Side-chain swaps in a minibinder against RNA 2',3'-cyclic phosphodiesterase

Target, RNA 2',3'-cyclic phosphodiesterase from the Parcubacteria group: MQRRIFIAINLSENAKKELQKYQREWVDLPVRLTKKDNLHFTILFIGYVNDERMVEVCRNIREIAKKHQPFELNFNKICFGPPGKSPRLIWLEGEKSEELVSLKRDIEKIMIVKENDEHVLADIERELKIFIPHITLARIRQIEWKKIAASPLINKKVSIIVQVSGFEVMESELKKGGVEYTILESAALTG

Starting binder, 63 residues: MFTAYELLAIYWLQEQTLAAKILYEWIKEHGGGGDKKEFRKLYTQLEDAEEDFLNALDDVKEQ

Computed backbone of the complex, before any changes:
């Protein structure tokens, strides 16, 4: 049996409801709004794994979680992302923290690196340097977006604090009604 | 070994593949007699996944 998985930090219901208030401002724009139940912070996409690999992933994330203490993430801006010429996303942007970078590094090392390959480890460090923490609020339909007579400016200062006490292995299933996410494993930060 | 950027691109490629399979199985089941609104929804789902993949692929190319 193959499961398509990713690793994420889920949000409180109150944070999700607050984000939906901002999303309502964009209902008439050519965007795909992220569903409330799909609002989350993705740490790493993994892809299809078999049952044996799934057991290994769950063990590894529990071991990693024991090495990290709970921390806070401060999300302070709603803007277009990623940085560049043409916007692709409307996202909630956060401040990078040493705690988040440390957690993300450990997860990537155990999930991506098989034999302590120095080139892969260097790639991880390079990607962490340019990493922008974010939560996707909408995906822009780019063909229709180019047809808008006046492109909206989206740059809003906000203050949303996310308490990170754990992270999850999520399963992703695409169905006729859209993508559905299921929590397969939760790992509490107990460092 | 794939980088995190490549894994994201692979994830959206898988999404596109799944959307195509869903549309194919829907057409096979209904033999051309299915609800046109449902067909349009599934076709849009496929188009959206393709756009996400191409965006992720552009990011891989820039690395």
């Amino acid at each position: 049996m193959q499961r398509r998985i990713f690793i994420a930090i889920n949000l409180s219901e109150n944070a999700k409801k607050e984000l939906q208030k901002y999303q309502r401002e964009w209902v008439d724009l050519p965007v795909r709004l992220t569903k409330k139940d799909n609002l989350h912070f993705t740490i790493l996409f993994i892809g299809y794994v078999n049952d044996e690999r799934m057991v290994e992933v769950c063990r590894n994330i529990r071991e990693i979680a024991k090495k990290h203490q709970p921390f806070e993430l401060n999300f302070n801006k709603i803007c277009f992302g990623p940085p560049g010429k043409s916007p692709r996303l409307i996202w909630l942007e956060g401040e990078k923290s040493e705690e988040l970078v440390s957690l993300k590094r450990d997860i990537e090392k155990i999930m991506i690196v098989k034999e302590n390959d120095e080139h892969v480890l260097a790639d991880i460090e390079r990607e962490l340097k340019i990493f922008i923490p974010h939560i996707t609020l909408a995906r822009i339909r780019q063909i229709e977006w180019k047809k808008i007579a006046a492109s909206p400016l989206i740059n809003k200062k906000v203050s949303i604090i996310v308490q990170v006490s754990g992270f999850e292995v999520m399963e992703s299933e695409l169905k006729k009604g859209g993508v559905e996410y299921t929590i397969l494993e939760s790992a509490a930060l107990t460092g | 070994m794939f980088t995190a950027y490549e894994l994201l691109a692979i994830y959206w490629l898988q999404e596109q593949t799944l959307a195509a399979k869903i549309l194919y199985e829907w057409i096979k089941e209904h033999g051309g007699g299915g609800d046109k609104k449902e067909f349009r929804k599934l076709y849009t789902q496929l188009e959206d996944a393709e756009e996400d993949f191409l965006n992720a692929l552009d990011d891989v190319k820039e690395q």

The binder's first helix lay against target I112, F45, R4 and L174, with its N-terminal end beside target E127. Its second helix faced a basic surface formed by target R32, R88 and R141. All structures, and all judgments of whether a swap strengthened, weakened or preserved binding, were computed rather than measured. Each candidate was made from and compared with the reference, the best design up to that point.

1. Variant Y11F+D58E gave a large loss in predicted affinity. Binder Y11 had rested against target R4, F45 and S172 and hydrogen-bonded to S172, whereas binder D58 had only grazed target R88. The candidate could not be placed reliably on the target, so its new contacts were unknown.

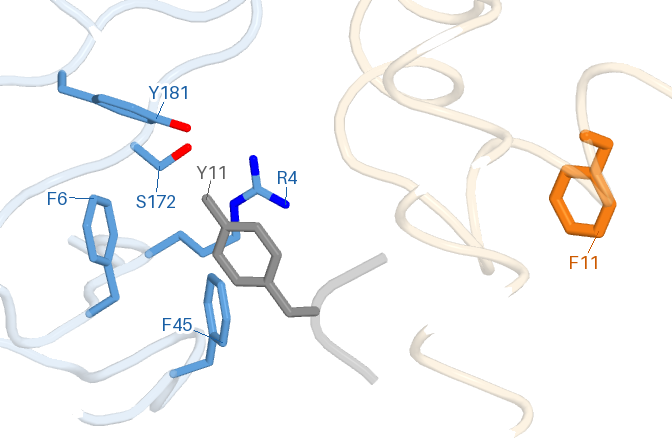
Y11F overlaid on the reference pose, with the old side chain in gray, the new one in orange, and target R4, F6, F45, S172 and Y181 in blue. In every panel, a dashed line is a polar contact in that particular model; only those that persist from model to model count as bonds in the text.

2. The binder was changed by Y11F alone. What followed for predicted binding was severe impairment, again without a dependable bound structure. Phenylalanine keeps the ring but lacks the hydroxyl, which suggested that the starting design relied on the hydrogen bond to target S172.

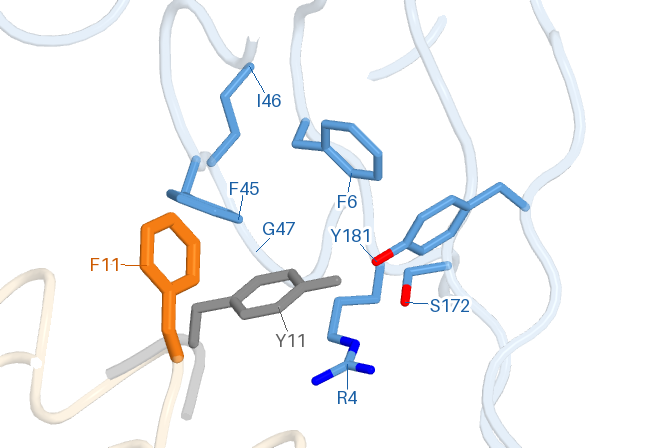
Y11F overlaid on the reference pose, near target R4, F45, G47 and S172.

3. Y5S+E15D+I22V: a far worse predicted binder, with no reliable placement. Binder Y5 had contacted target E127 and I130, binder E15 had formed a salt bridge with target R4, and binder I22 had covered target L174 to K176. All three side chains became shorter and may have fallen out of reach, but their effects were not separated.

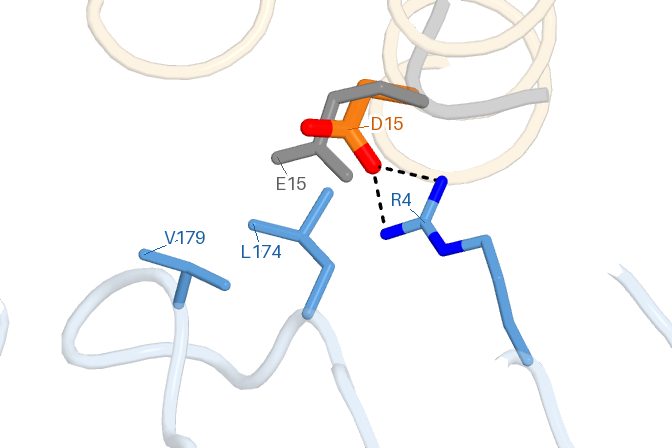
E15D beside target R4, L174 and V179.

4. Variant W12R showed a large drop in predicted affinity, and its binding mode was unresolved. Binder W12 had lain against target R139. Arginine there plausibly replaced a favorable pairing of aromatic ring and cation with repulsion between positive charges.

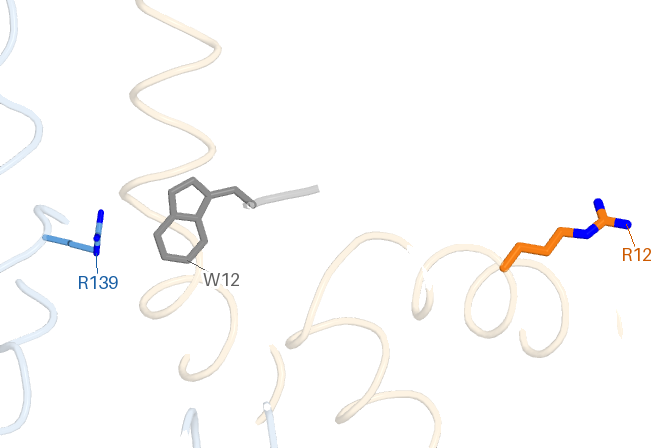
W12R overlaid on the reference pose, beside target R139.

5. The swap Y5A enhanced predicted binding, and this candidate became the reference. Binder Y5 had leaned on target E127 and I130, while alanine only brushed E127. On the other helix, binder D58 gained salt bridges with target K85 and R88. Removing the bulky ring may have let the whole binder settle more favorably.

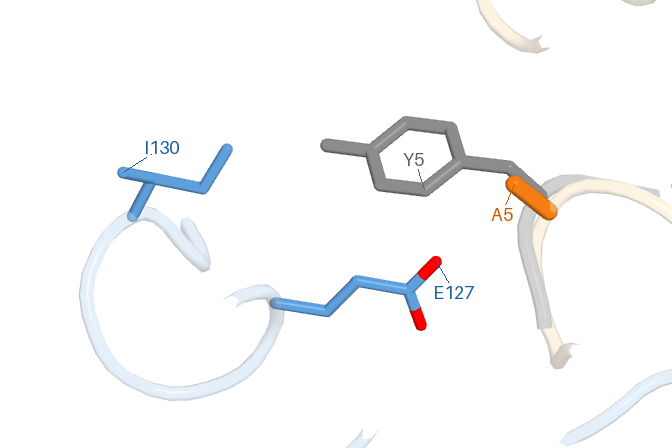
Y5A beside target E127 and I130.

6. L7R+T44R: a better predicted binder, and both swaps were carried forward. Binder position 7 moved its contact from target I112 to L44. Binder T44 had scarcely reached target R141, whereas arginine lay against it, despite their like charges, and formed a salt bridge with target E144. Binder D58 lost its salt bridges as D59 gained one with target K85. Neither swap could be credited alone.

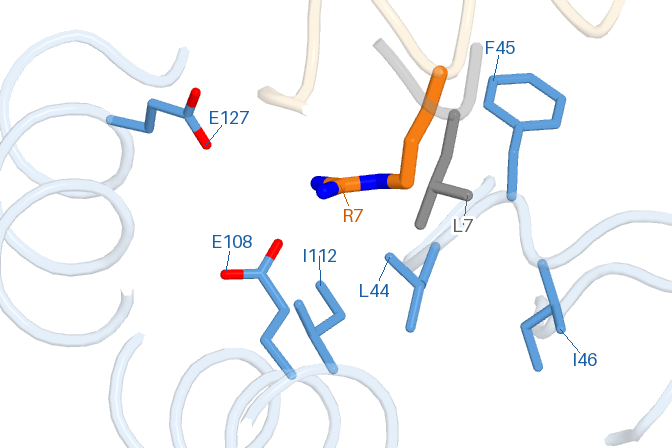
L7R among target L44, F45, E108 and I112.

7. Variant A5Y+Y11F lost predicted affinity. The restored binder Y5 only skimmed target E127. Binder F11 kept the backbone hydrogen bond to target R4 and the packing on R4 and F45, and it reached target G47, but the hydrogen bond to target S172 was gone. Either swap could have been responsible.

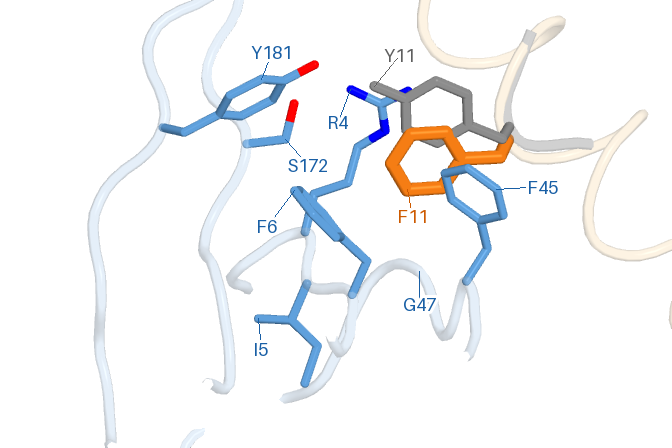
Y11F among target R4, F45, G47 and S172.

8. The binder was changed by A5Y alone, and predicted binding was impaired. Binder A5 had made no persistent contact, whereas tyrosine met target I130. Binder R7 also gained contacts with target I112 and the F45 backbone. These additions did not explain the decline, but the result agreed with candidate 5 in favoring alanine.

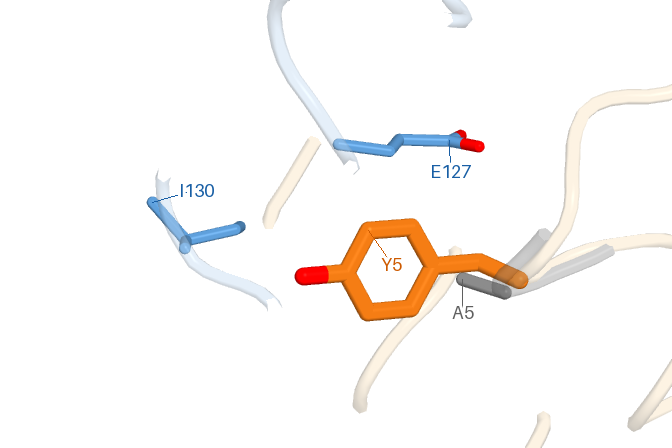
A5Y beside target E127 and I130.

9. N55D: a worse predicted binder. The binder's new aspartate still lay against target R88, but the hydrogen bond to target Q142 and the backbone hydrogen bond to R88 disappeared. An amide can donate hydrogen bonds and a carboxylate cannot, which may have mattered more than adding negative charge near an arginine.

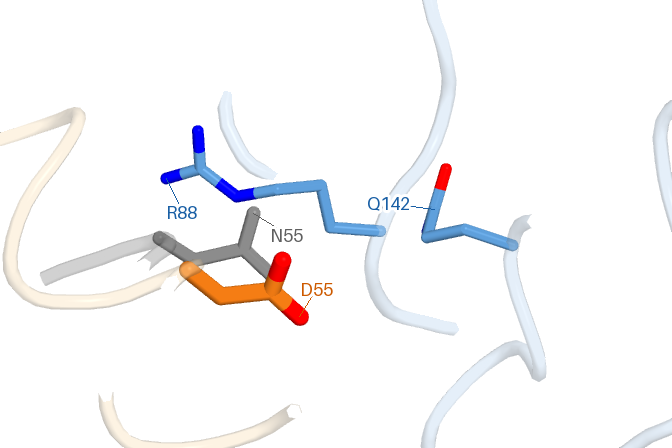
N55D beside target R88 and Q142.

10. Variant R7Y+I22D+D48E suffered a large loss in predicted affinity and yielded no trustworthy complex. Binder R7 had touched target L44, binder I22 had covered target L174 to K176, and binder D48 had paired with target R32 and R141. A charge beside the target leucine, or a longer acid between the arginines, could have been costly, as could the new ring.

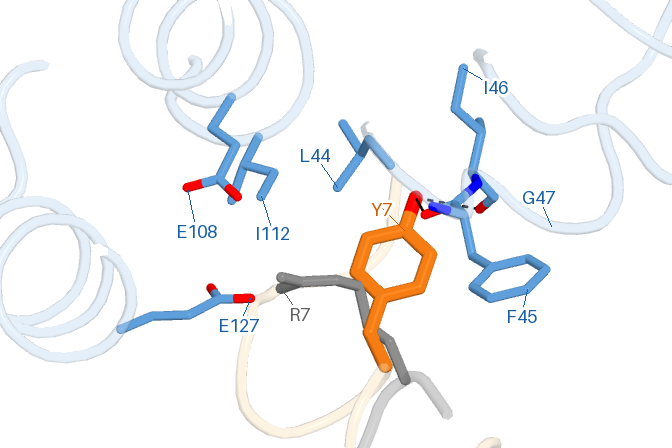
R7Y among target L44, F45, E108 and I112.

11. The swaps Y11L+E62D impaired predicted binding. Binder L11 retained contact with target F45 but gave up target R4 and S172, while binder D62 preserved the salt bridge with target K85. Elsewhere, binder D52 lost its bridge with target R139, and binder D58 regained those with target K85 and R88. Loss of the aromatic ring seemed the likelier cause, although it was not isolated.

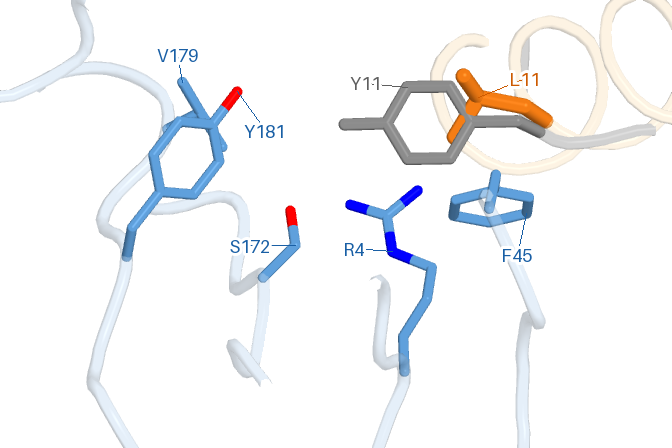
Y11L near target R4, F45 and S172.

12. A4L+Q14K+D48L: a much poorer predicted binder, whose position on the target was uncertain. Binder A4 had made a backbone hydrogen bond to target E127, and binder Q14 had contacted target R4 and Y48. Lysine may have been repelled by R4, and leucine could not replace the salt bridges from binder D48 to target R32 and R141. The share of each swap was unknown.

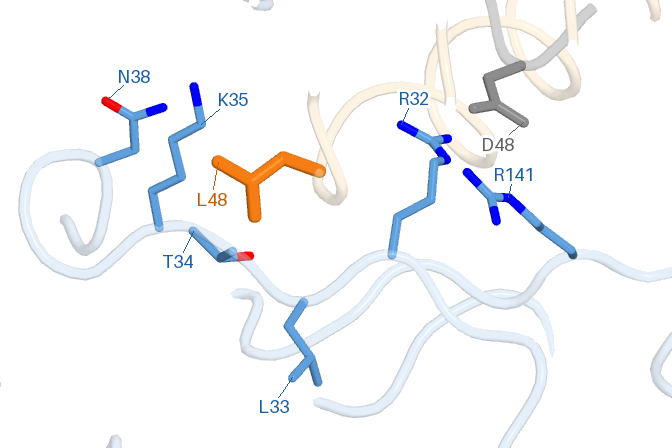
D48L overlaid on the reference pose, near target R32, K35 and R141.

13. Variant K41F+E62R showed reduced predicted affinity. Binder F41 settled on target G177, which the lysine had hardly reached. Binder R62 made no lasting contact, and target K85 lost its salt bridges with both binder E62 and D59. Reversing a charge beside this lysine probably outweighed any benefit from the added packing.

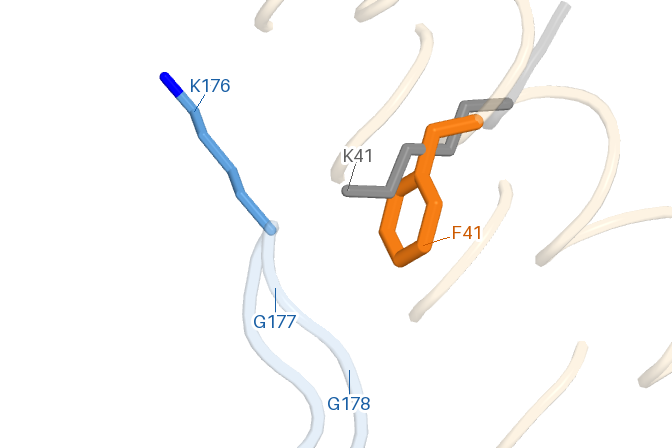
K41F beside target K176, G177 and G178.

14. The binder was changed by L18V+L42N+Q45W. Severe impairment of predicted binding followed, with no credible bound arrangement. Binder L18 and Q45 had rested on target L174, and binder L42 on target K176. Q45 had also hydrogen-bonded to the backbone of target K175 and G178. Together, the swaps may have thinned the nonpolar cover of this loop while crowding it with tryptophan.

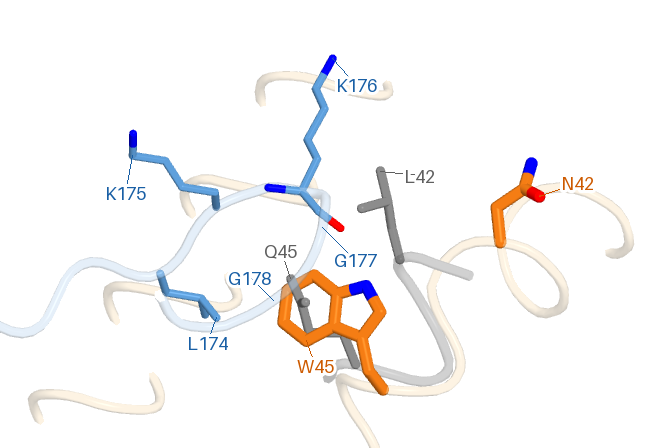
Q45W and L42N overlaid on the reference pose, along target L174 to G178.

15. Q45L: essentially no change in predicted binding, and the reference was retained. Leucine kept the contact with target L174 but lost the hydrogen bonds to the target backbone, while binder E38 gained a salt bridge with target K176. Those hydrogen bonds thus appeared dispensable, or were offset by the new bridge.

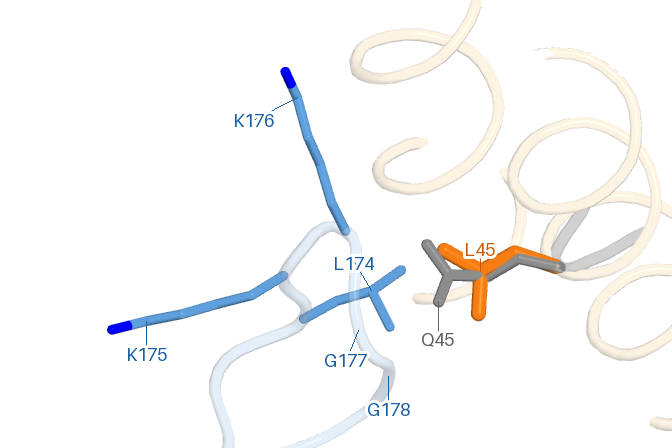
Q45L along target L174 to G178.

16. Variant R7N gave a loss in predicted affinity. Binder R7 had lain on target L44, whereas asparagine made only glancing contact with target F45 and I112. Binder E51 also lost contact with target R141. A short polar side chain probably lacked the reach and aliphatic surface for this hydrophobic patch.

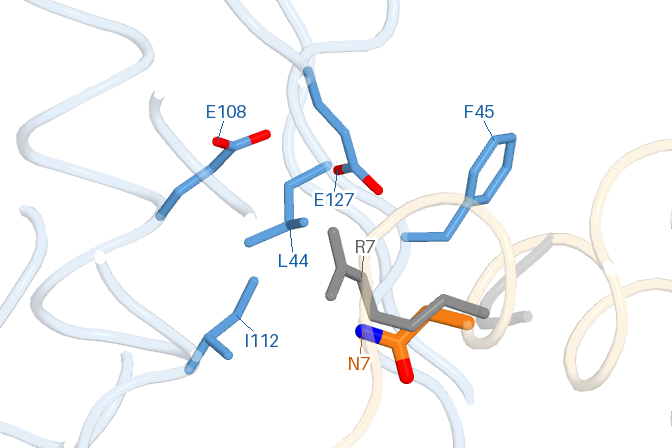
R7N near target L44, F45 and I112.

17. The binder was changed by R7L+L8E+Y11F. Predicted binding was enhanced, and all three swaps were kept. Binder L7 returned to target I112, and binder E8 lay on target F45 as leucine had. Binder F11 lost the hydrogen bond to target S172 but added target F6 and G47 to its contacts with R4 and F45. Binder T3 and the A5 backbone gained hydrogen bonds to target E127, while binder N55 lost its backbone bond to target R88. No swap was isolated, but the contrast with candidate 2 suggested that the effect of Y11F depended on the surrounding sequence.

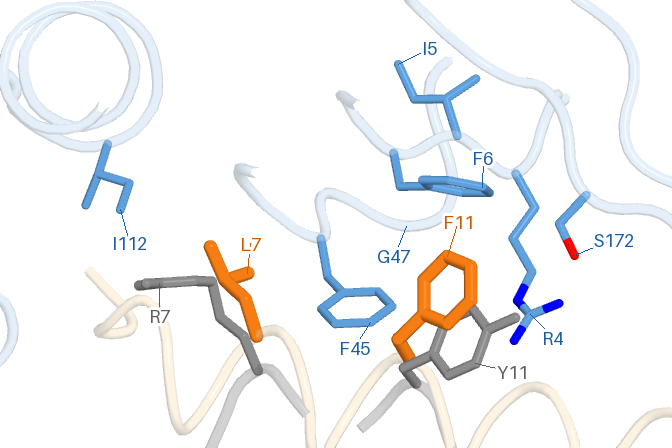
Y11F and R7L among target R4, F6, F45, G47 and I112.

Candidate 17 was the best design overall. It differed from the start by Y5A+L8E+Y11F+T44R, had a confidently modelled interface, and was predicted to bind far better.

Final binder: MFTAAELEAIFWLQEQTLAAKILYEWIKEHGGGGDKKEFRKLYRQLEDAEEDFLNALDDVKEQ

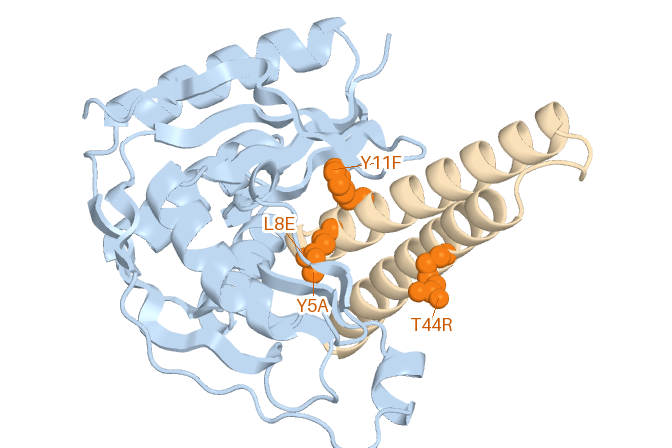
The final complex, with the target in pale blue, the binder in pale orange, and side chains that differ from the start as orange spheres.

On the binder's first helix, the predictions favored an aromatic ring at position 11 against target R4 and F45. Tyrosine was strongly preferred in the starting sequence, and phenylalanine featured in a gain only alongside binder A5, L7, E8 and R44. They also favored tryptophan at 12 against target R139, alanine over tyrosine at 5, and aliphatic reach at 7, from leucine or arginine, toward target I112 or L44. The best design kept binder E15 paired with target R4, and nonpolar L18, I22 and L42 over target L174 to K176, although these were varied only in combination.

On the second helix, the predictions favored asparagine at 55, beside target R88 and Q142, and accepted glutamine or leucine at 45. Acidic binder residues at 48, 52, 58, 59 and 62 matched the target's basic surface, and binder R44 paired with target E144, but support for these came from modelled contacts and combined swaps. The changes to avoid, by prediction, were arginine at 12, aspartate at 55 and a short polar residue at 7, and, less certainly, removing the ring at 11 or the negative charge at 48 or 62.